Target, the pre-rRNA-processing protein PNO1: MKLYTPLVENMKLQVRMNLKAKCVELRNSEETADSGAVQKGADFIKAYALGFEIQDAIALLRLDDLYLDSFETKDIKTLHGDNLSRAIGRIVGKEGKTKFTIENTSRTRIVVADTKIHIMGSFQNIKIARDALISLIMGASPGKVYSKLRTISSRMKERF

Starting binder, an 84-residue minibinder: QKEKEKEKERKKAEELQKKQEELFDKKLKAHREARLSGGGGSALPSVTVHREGDTIIIEFDAFLDDDDFDVDDVVDEWIHAEKQ

Computed backbone of the complex, before any changes:
């Protein structure tokens, strides 16, 4: 997949690589229609680099209400050795089912890289997913977290 | 004469842009794979973002420290979509 194309051709951004500085440089061009395009481009690059799938990262270019949020498990609870591994295991779940359930119910995407956790979604949906992940880190059972998550997500969508 | 030199410069710029695009893909994919396969104690490669004037700088820790190619091939030229 050509990662350059969405930035240059779709968003009309200018891109430059600087290998000595270990960076990519982005700026708007005269053809850039959206003043926020350079920030969206940076978010796209960051999301892919963090481990999000390309189709999820592309959404950051197309939608205005998507954001990235990041935290580490150590910011929530000090864990060492086996306890840390168990916390990560609870977040992911068997064959990824726990993470997948949280993603679908909260309408987010979640990447777990070692002890670092990244969430992509709307501001409100990120908060829902983050609270569920925090509960799992603190030791709550997956079933209890799912029940609470569904209740919160339903009330946010269907209130009148 | 001038047109031939202009065409030669255009072809050189196109070759450099293609090379830069391939390098961008390679480095970014390598960084992502290192983050997803990492763990067990080693520091994960990080990505940071900051602004300098009208330019956003995205820094990657996992860009190669070893030189797989000549650094003189690094393009100083900004790459943009070809005009229609």
């Amino acid at each position: 997949m050509k990662l350059y194309t969405p930035l240059v051709e779709n968003m009309k951004l200018q891109v430059r690589m600087n290998l000595k500085a270990k960076c990519v440089e982005l700026r708007n061009s005269e053809e850039t229609a959206d003043s926020g395009a350079v920030q969206k481009g940076a978010d796209f690059i960051k999301a892919y680099a963090l481990g999000f799938e390309i189709q999820d990262a592309i959404a950051l270019l197309r939608l205005d209400d998507l954001y990235l949020d990041s935290f580490e498990t150590k910011d929530i609870k000090t864990l060492h050795g086996d306890n840390l591994s168990r916390a990560i295991g609870r977040i992911v779940g068997k064959e990824g089912k726990t993470k997948f359930t949280i993603e679908n119910t909260s309408r987010t995407r979640i990447v777990v890289a070692d002890t670092k956790i990244h969430i992509m979604g709307s501001f409100q949906n990120i908060k829902i997913a983050r609270d569920a992940l925090i509960s799992l880190i603190m030791g709550a059972s997956p079933g209890k977290v799912y029940s609470k998550l569904r209740t919160i997500s339903s009330r946010m969508k269907e209130r009148f | 004469q001038k047109e031939k030199e202009k065409e030669k410069e255009r072809k050189k710029a196109e070759e450099l842009q293609k090379k830069q695009e391939e390098l961008f893909d390679k480095k970014l994919k390598a960084h992502r794979e290192a983050r997803l396969s990492g763990g067990g104690g080693s520091a994960l490669p990080s990505v940071t973002v900051h602004r300098e004037g009208d330019t956003i700088i995205i820094e990657f820790d996992a860009f190669l420290d070893d030189d797989d190619f000549d650094v003189d091939d690094v393009v100083d030229e900004w790459i943009h979509a070809e005009k229609q």

The binder's helix lies across a hydrophobic target patch formed by L3, Y4, M17, I45, Y48 and A49. Its second strand pairs with the target backbone at K22, V24 and L26, and its tail runs along target Q14 to R16. All structures and outcomes here come from computational prediction, and none has been tested experimentally.

Mutations are always in the binder. Each trial is compared with the parent, the best design up to that point.

## Trial 1: positions 24, 25 and 35

What happens when the helix takes F24→R, D25→F and R35→W?

Result: The combination is predicted to be severely damaging, and no reliable pose emerges. In the parent, F24 nestles among target L3, Y4, L7, M17, V24 and I45. Burying a charge there is a plausible cause, though the other mutations replace hydrogen-bonding residues and may share the blame.

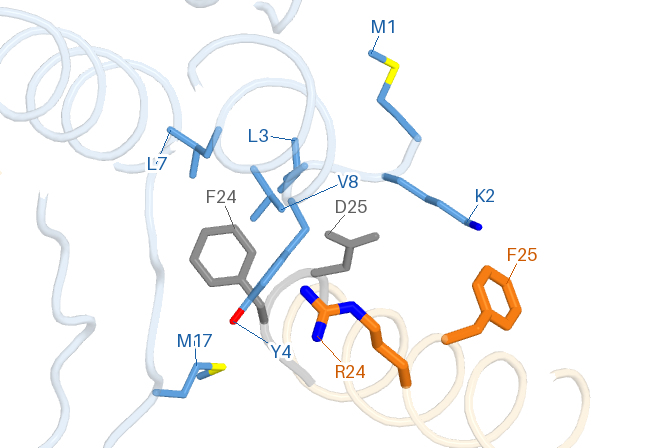
F24→R and D25→F near target L3, Y4 and M17, with the variant overlaid on the parent's pose, old side chains gray, new ones orange and target residues blue. These views use one predicted model apiece and draw its polar contacts as dashes; the discussion ignores those that don't recur across predictions.

## Trial 2: positions 28 and 78

How does phenylalanine fare in L28→F and W78→F?

Result: Predicted affinity falls. F28 keeps the leucine's contacts and adds target V24, but neighboring binder F24 loses target L7 and I45, which suggests crowding. In the tail, the smaller F78 no longer reaches target L26.

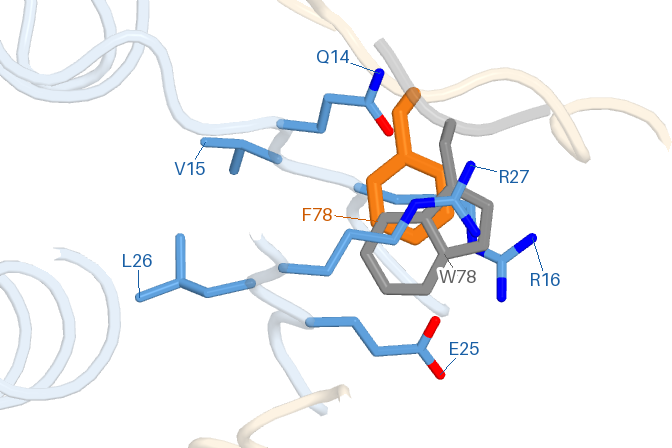
W78→F beside target Q14, R16, E25 and L26.

## Trial 3: positions 55 and 74

What follows from T55→A in the second strand and V74→S in a loop?

Result: The variant ranks worse. T55 rests against target E25 and V74 against target L19, whereas their replacements only graze the surface. Both shed side-chain bulk, so lost packing is a likely explanation.

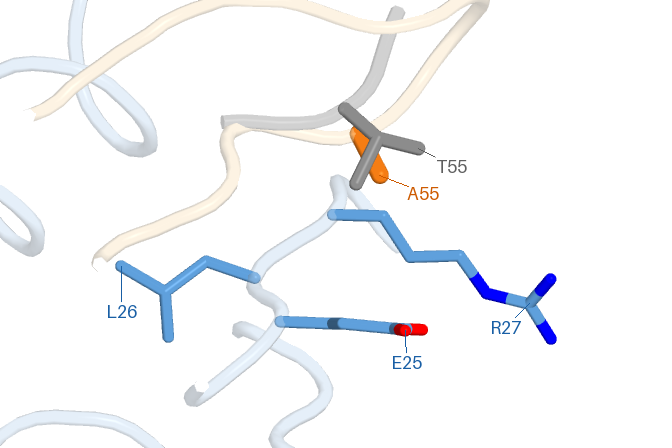
T55→A near target E25, L26 and R27.

## Trial 4: positions 59 and 65

Does the length of an acidic side chain matter in E59→D and D65→E?

Result: The pair is predicted to be tolerated, ranking about level with the parent, which stays. Position 59 skims target K22 and C23 either way. E65 gives up the aspartate's salt bridge to target K22, so that bridge appears dispensable.

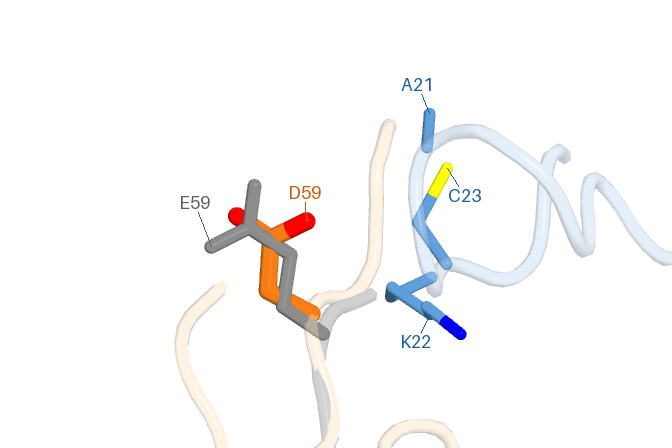
E59→D beside target A21, K22 and C23.

## Trial 5: positions 24 and 29

What do the larger side chains of F24→W and K29→R bring to the helix?

Result: Computed binding goes down. W24 gains target V15 and R16 but loses M17, while R29 trades target Y48 for a hydrogen bond to the target M1 backbone. Binder L28 also loses target I45, Y48 and A49, perhaps because the bulkier residues unseat the helix.

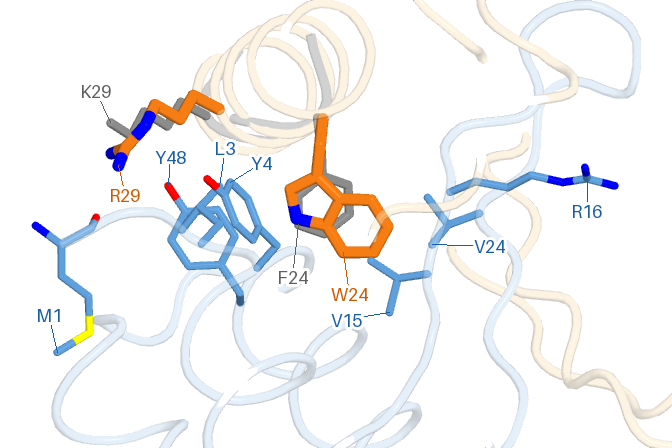
F24→W and K29→R among target M1, L3, Y4, V15 and Y48.

## Trial 6: positions 20 and 75

How does the design respond to Q20→E in the helix and V75→W in a loop?

Result: It ranks worse. Q20 hydrogen-bonds to the backbone of target M17, and E20 does not, possibly because a carboxylate lacks the amide's donor. W75 makes firmer contact with target M17 than valine does, without rescuing the pair.

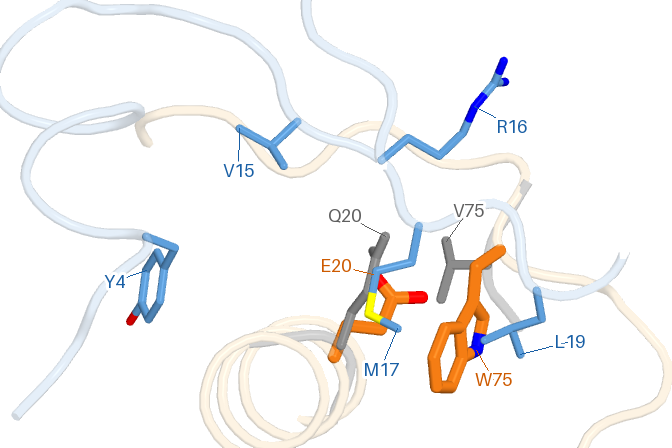
Q20→E and V75→W around target R16, M17 and L19.

## Trial 7: positions 47, 61 and 63

What is the effect of V47→D, D61→E and F63→L together?

Result: Predicted affinity falls, and the pose shifts. V47, in the first strand, lies against target K46, A49 and L50. D47 forms a salt bridge with target K46 but gives up the hydrophobic contacts and sits near the like charge of target D43. L63 moves from the target L19 region to Y48 and A49, while position 61 stays marginal. So much moves that no single cause can be assigned.

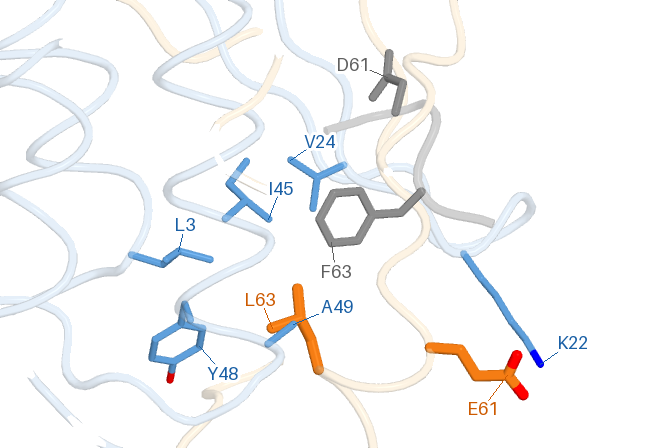
F63→L and D61→E with target K22, Y48 and A49, the old binder overlaid on the new pose.

## Trial 8: positions 25 and 63

What if D25→V removes a charge from the helix while F63→D adds one to a loop?

Result: Computed binding is essentially unchanged, and the parent stays. V25 touches target Y4 but loses the hydrogen bond to the target L3 backbone. D63 abandons the ring's packing against target M17, L19 and C23. The contacts do not explain why these losses cost so little.

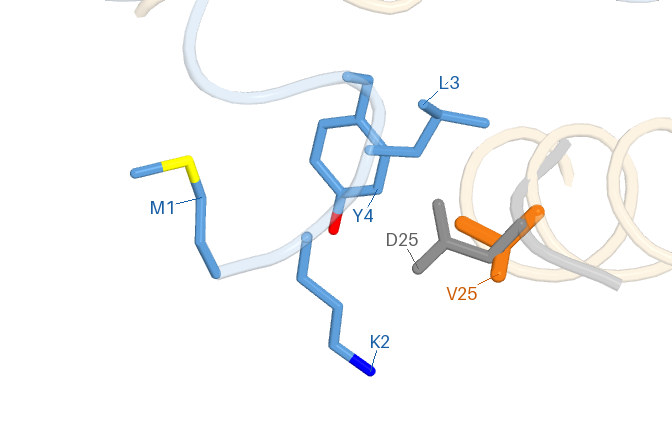
D25→V near target K2, L3 and Y4.

## Trial 9: positions 27 and 35

How do rings compare with basic side chains in K27→Y and R35→H?

Result: The pair is predicted to be advantageous, and this variant becomes the parent. Y27 extends the lysine's contact with target L19 to M17 and K22. H35 preserves the arginine's packing on target L50 and hydrogen bond to target H118, and adds target A113. Being mostly neutral, it probably also relieves repulsion from target K116. Either mutation could account for the gain.

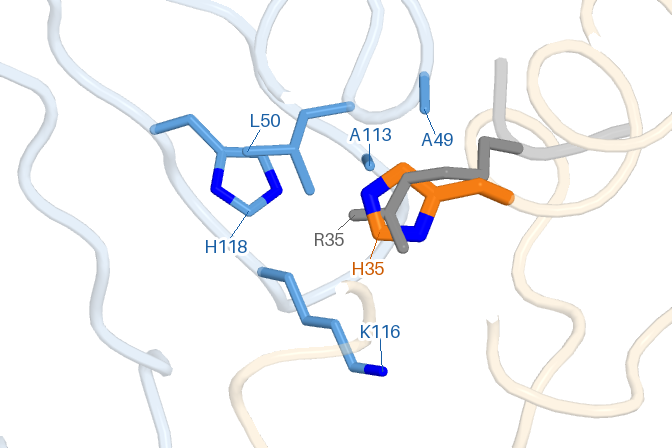
R35→H among target L50, A113, K116 and H118.

## Trial 10: positions 44, 76 and 79

What comes of three loop mutations, L44→Q, D76→S and I79→L?

Result: Computed binding goes down. Q44 hydrogen-bonds to target K116 but loses the leucine's packing on target S70, F71 and E72. S76 lacks the backbone hydrogen bond that D76 makes to target R16. L79 still pairs with target V15 but loses target V8. These losses may add up.

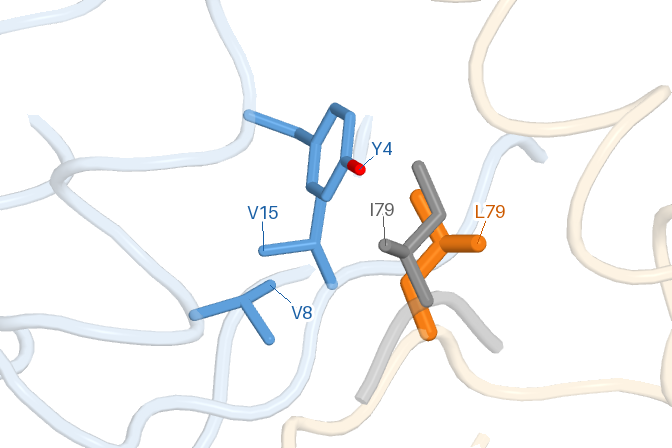
I79→L beside target Y4, V8 and V15.

## Trial 11: positions 56, 71 and 81

Where do I56→L in the second strand, V71→E in a loop and A81→P in the tail take the design?

Result: Predicted affinity rises, and all three mutations join K27→Y and R35→H in the new parent. L56 keeps the backbone pairing with target L26 and reaches target Q39 as well as V38. E71 replaces a glancing contact with a salt bridge to target K20. P81 adds target K12 and S29 to the alanine's contact with V8, and may stiffen the tail. Their separate contributions are unknown.

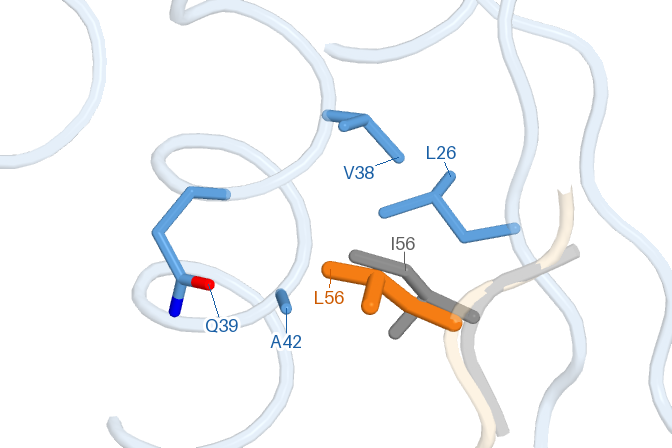
I56→L near target L26, V38, Q39 and A42.

## Trial 12: positions 17, 21 and 79

How do Q17→A and E21→N in the helix combine with I79→L?

Result: They are predicted to be damaging. Position 17 has little contact before or after. N21 still touches target Y4 but lacks the glutamate's hydrogen bond to it, perhaps for want of reach. L79 this time keeps target V8 and loses side-chain packing on target V15.

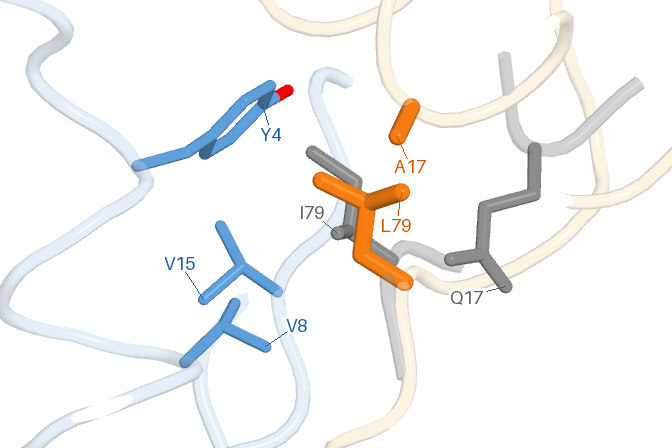
I79→L and Q17→A with target Y4, V8 and V15.

## Trial 13: positions 20 and 35

What happens when Q20→A shrinks one helix residue and H35→W enlarges another?

Result: The design ranks worse. A20 loses both the packing on target R16 and the hydrogen bond to the target M17 backbone. W35 merely brushes target A49 and L50, with no bond to target H118. Tryptophan may be too large for the niche that histidine occupies.

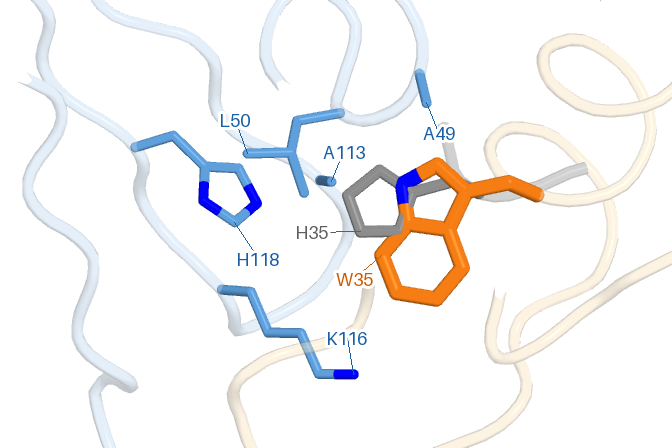
H35→W near target A49, L50, A113 and H118.

## Trial 14: positions 60 and 69

What does replacing two phenylalanines through F60→L and F69→E do?

Result: Predicted affinity falls. L60 retains the backbone bond to target K22 but loses the ring's packing on target C23, V24 and A49, so strand pairing alone seems insufficient. F69 lies against target L19 and K20, while E69 finds no lasting partner despite that lysine's positive charge.

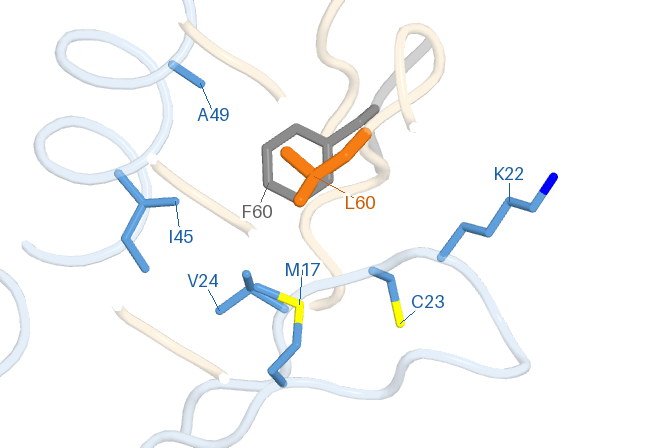
F60→L beside target K22, C23, V24 and A49.

## Trial 15: positions 28 and 35

How do the hydroxyl-bearing residues of L28→Y and H35→T suit the helix?

Result: Computed binding goes down sharply. Y28 hydrogen-bonds to the target A49 backbone but leaves the leucine's partners, target L3, I45 and Y48. T35 loses steady contact with the target. Binder E21 and F24 also lose their contacts with target Y4, suggesting that the helix has been displaced.

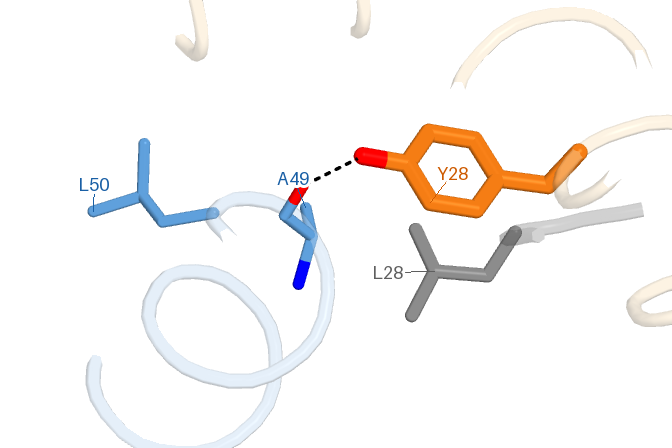
L28→Y near target A49 and L50, the old binder overlaid on the new pose.

## Trial 16: positions 28 and 76

What is the effect of L28→H in the helix with D76→E in the tail?

Result: The variant ranks far worse. E76 preserves the backbone bond to target R16, whereas H28 touches target Y48 and A49 but loses L3 and I45. A polar ring in this hydrophobic patch is the likelier culprit, although neither mutation is tested alone.

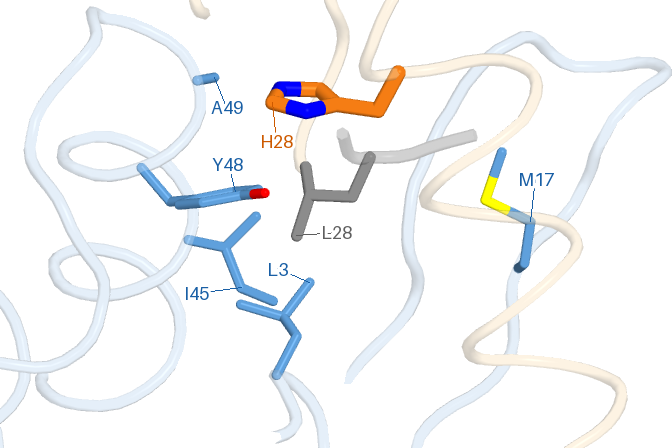
L28→H among target L3, I45, Y48 and A49.

## The final design

The best design comes from trial 11 and carries K27→Y, R35→H, I56→L, V71→E and A81→P. It ranks far better than the start, and its interface is predicted with confidence.

Final binder: QKEKEKEKERKKAEELQKKQEELFDKYLKAHREAHLSGGGGSALPSVTVHREGDTLIIEFDAFLDDDDFDEDDVVDEWIHPEKQ

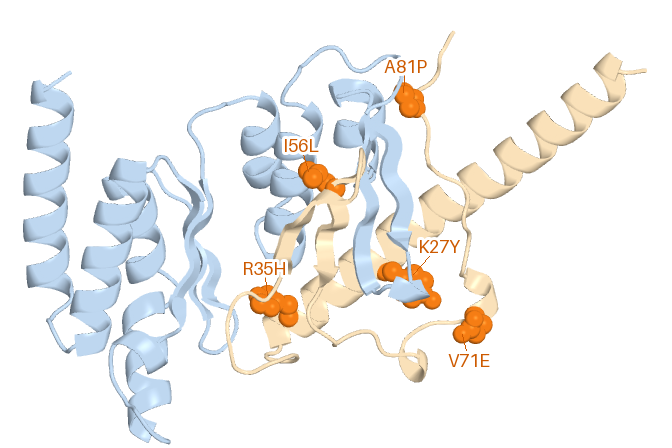
The final complex, with the target pale blue, the binder pale orange and side chains that differ from the start as orange spheres.

## What the target wants

Because every trial combines mutations, preferences at single positions are inferences. On the binder's helix, the predictions favor F24 and L28 against the target's hydrophobic patch. Around them, they favor hydrogen bonds from Q20 to target M17 and from E21 to target Y4, an aromatic Y27 over target L19, and a compact H35 that bonds to target H118. Binder R32, never varied, supplies a salt bridge to target E53.

Along the strand, they favor backbone pairing supported by hydrophobic L56, I58 and F60. In the binder's loops and tail, the favored set includes nonpolar L44, F69, W78, I79 and P81, with acidic E71 facing target K20. Binder positions 25, 59, 63 and 65 appear more forgiving.

The predictions argue against charge or extra bulk at binder position 24, rings at 28, tryptophan or threonine at 35, and trading established hydrophobic packing for an isolated polar contact.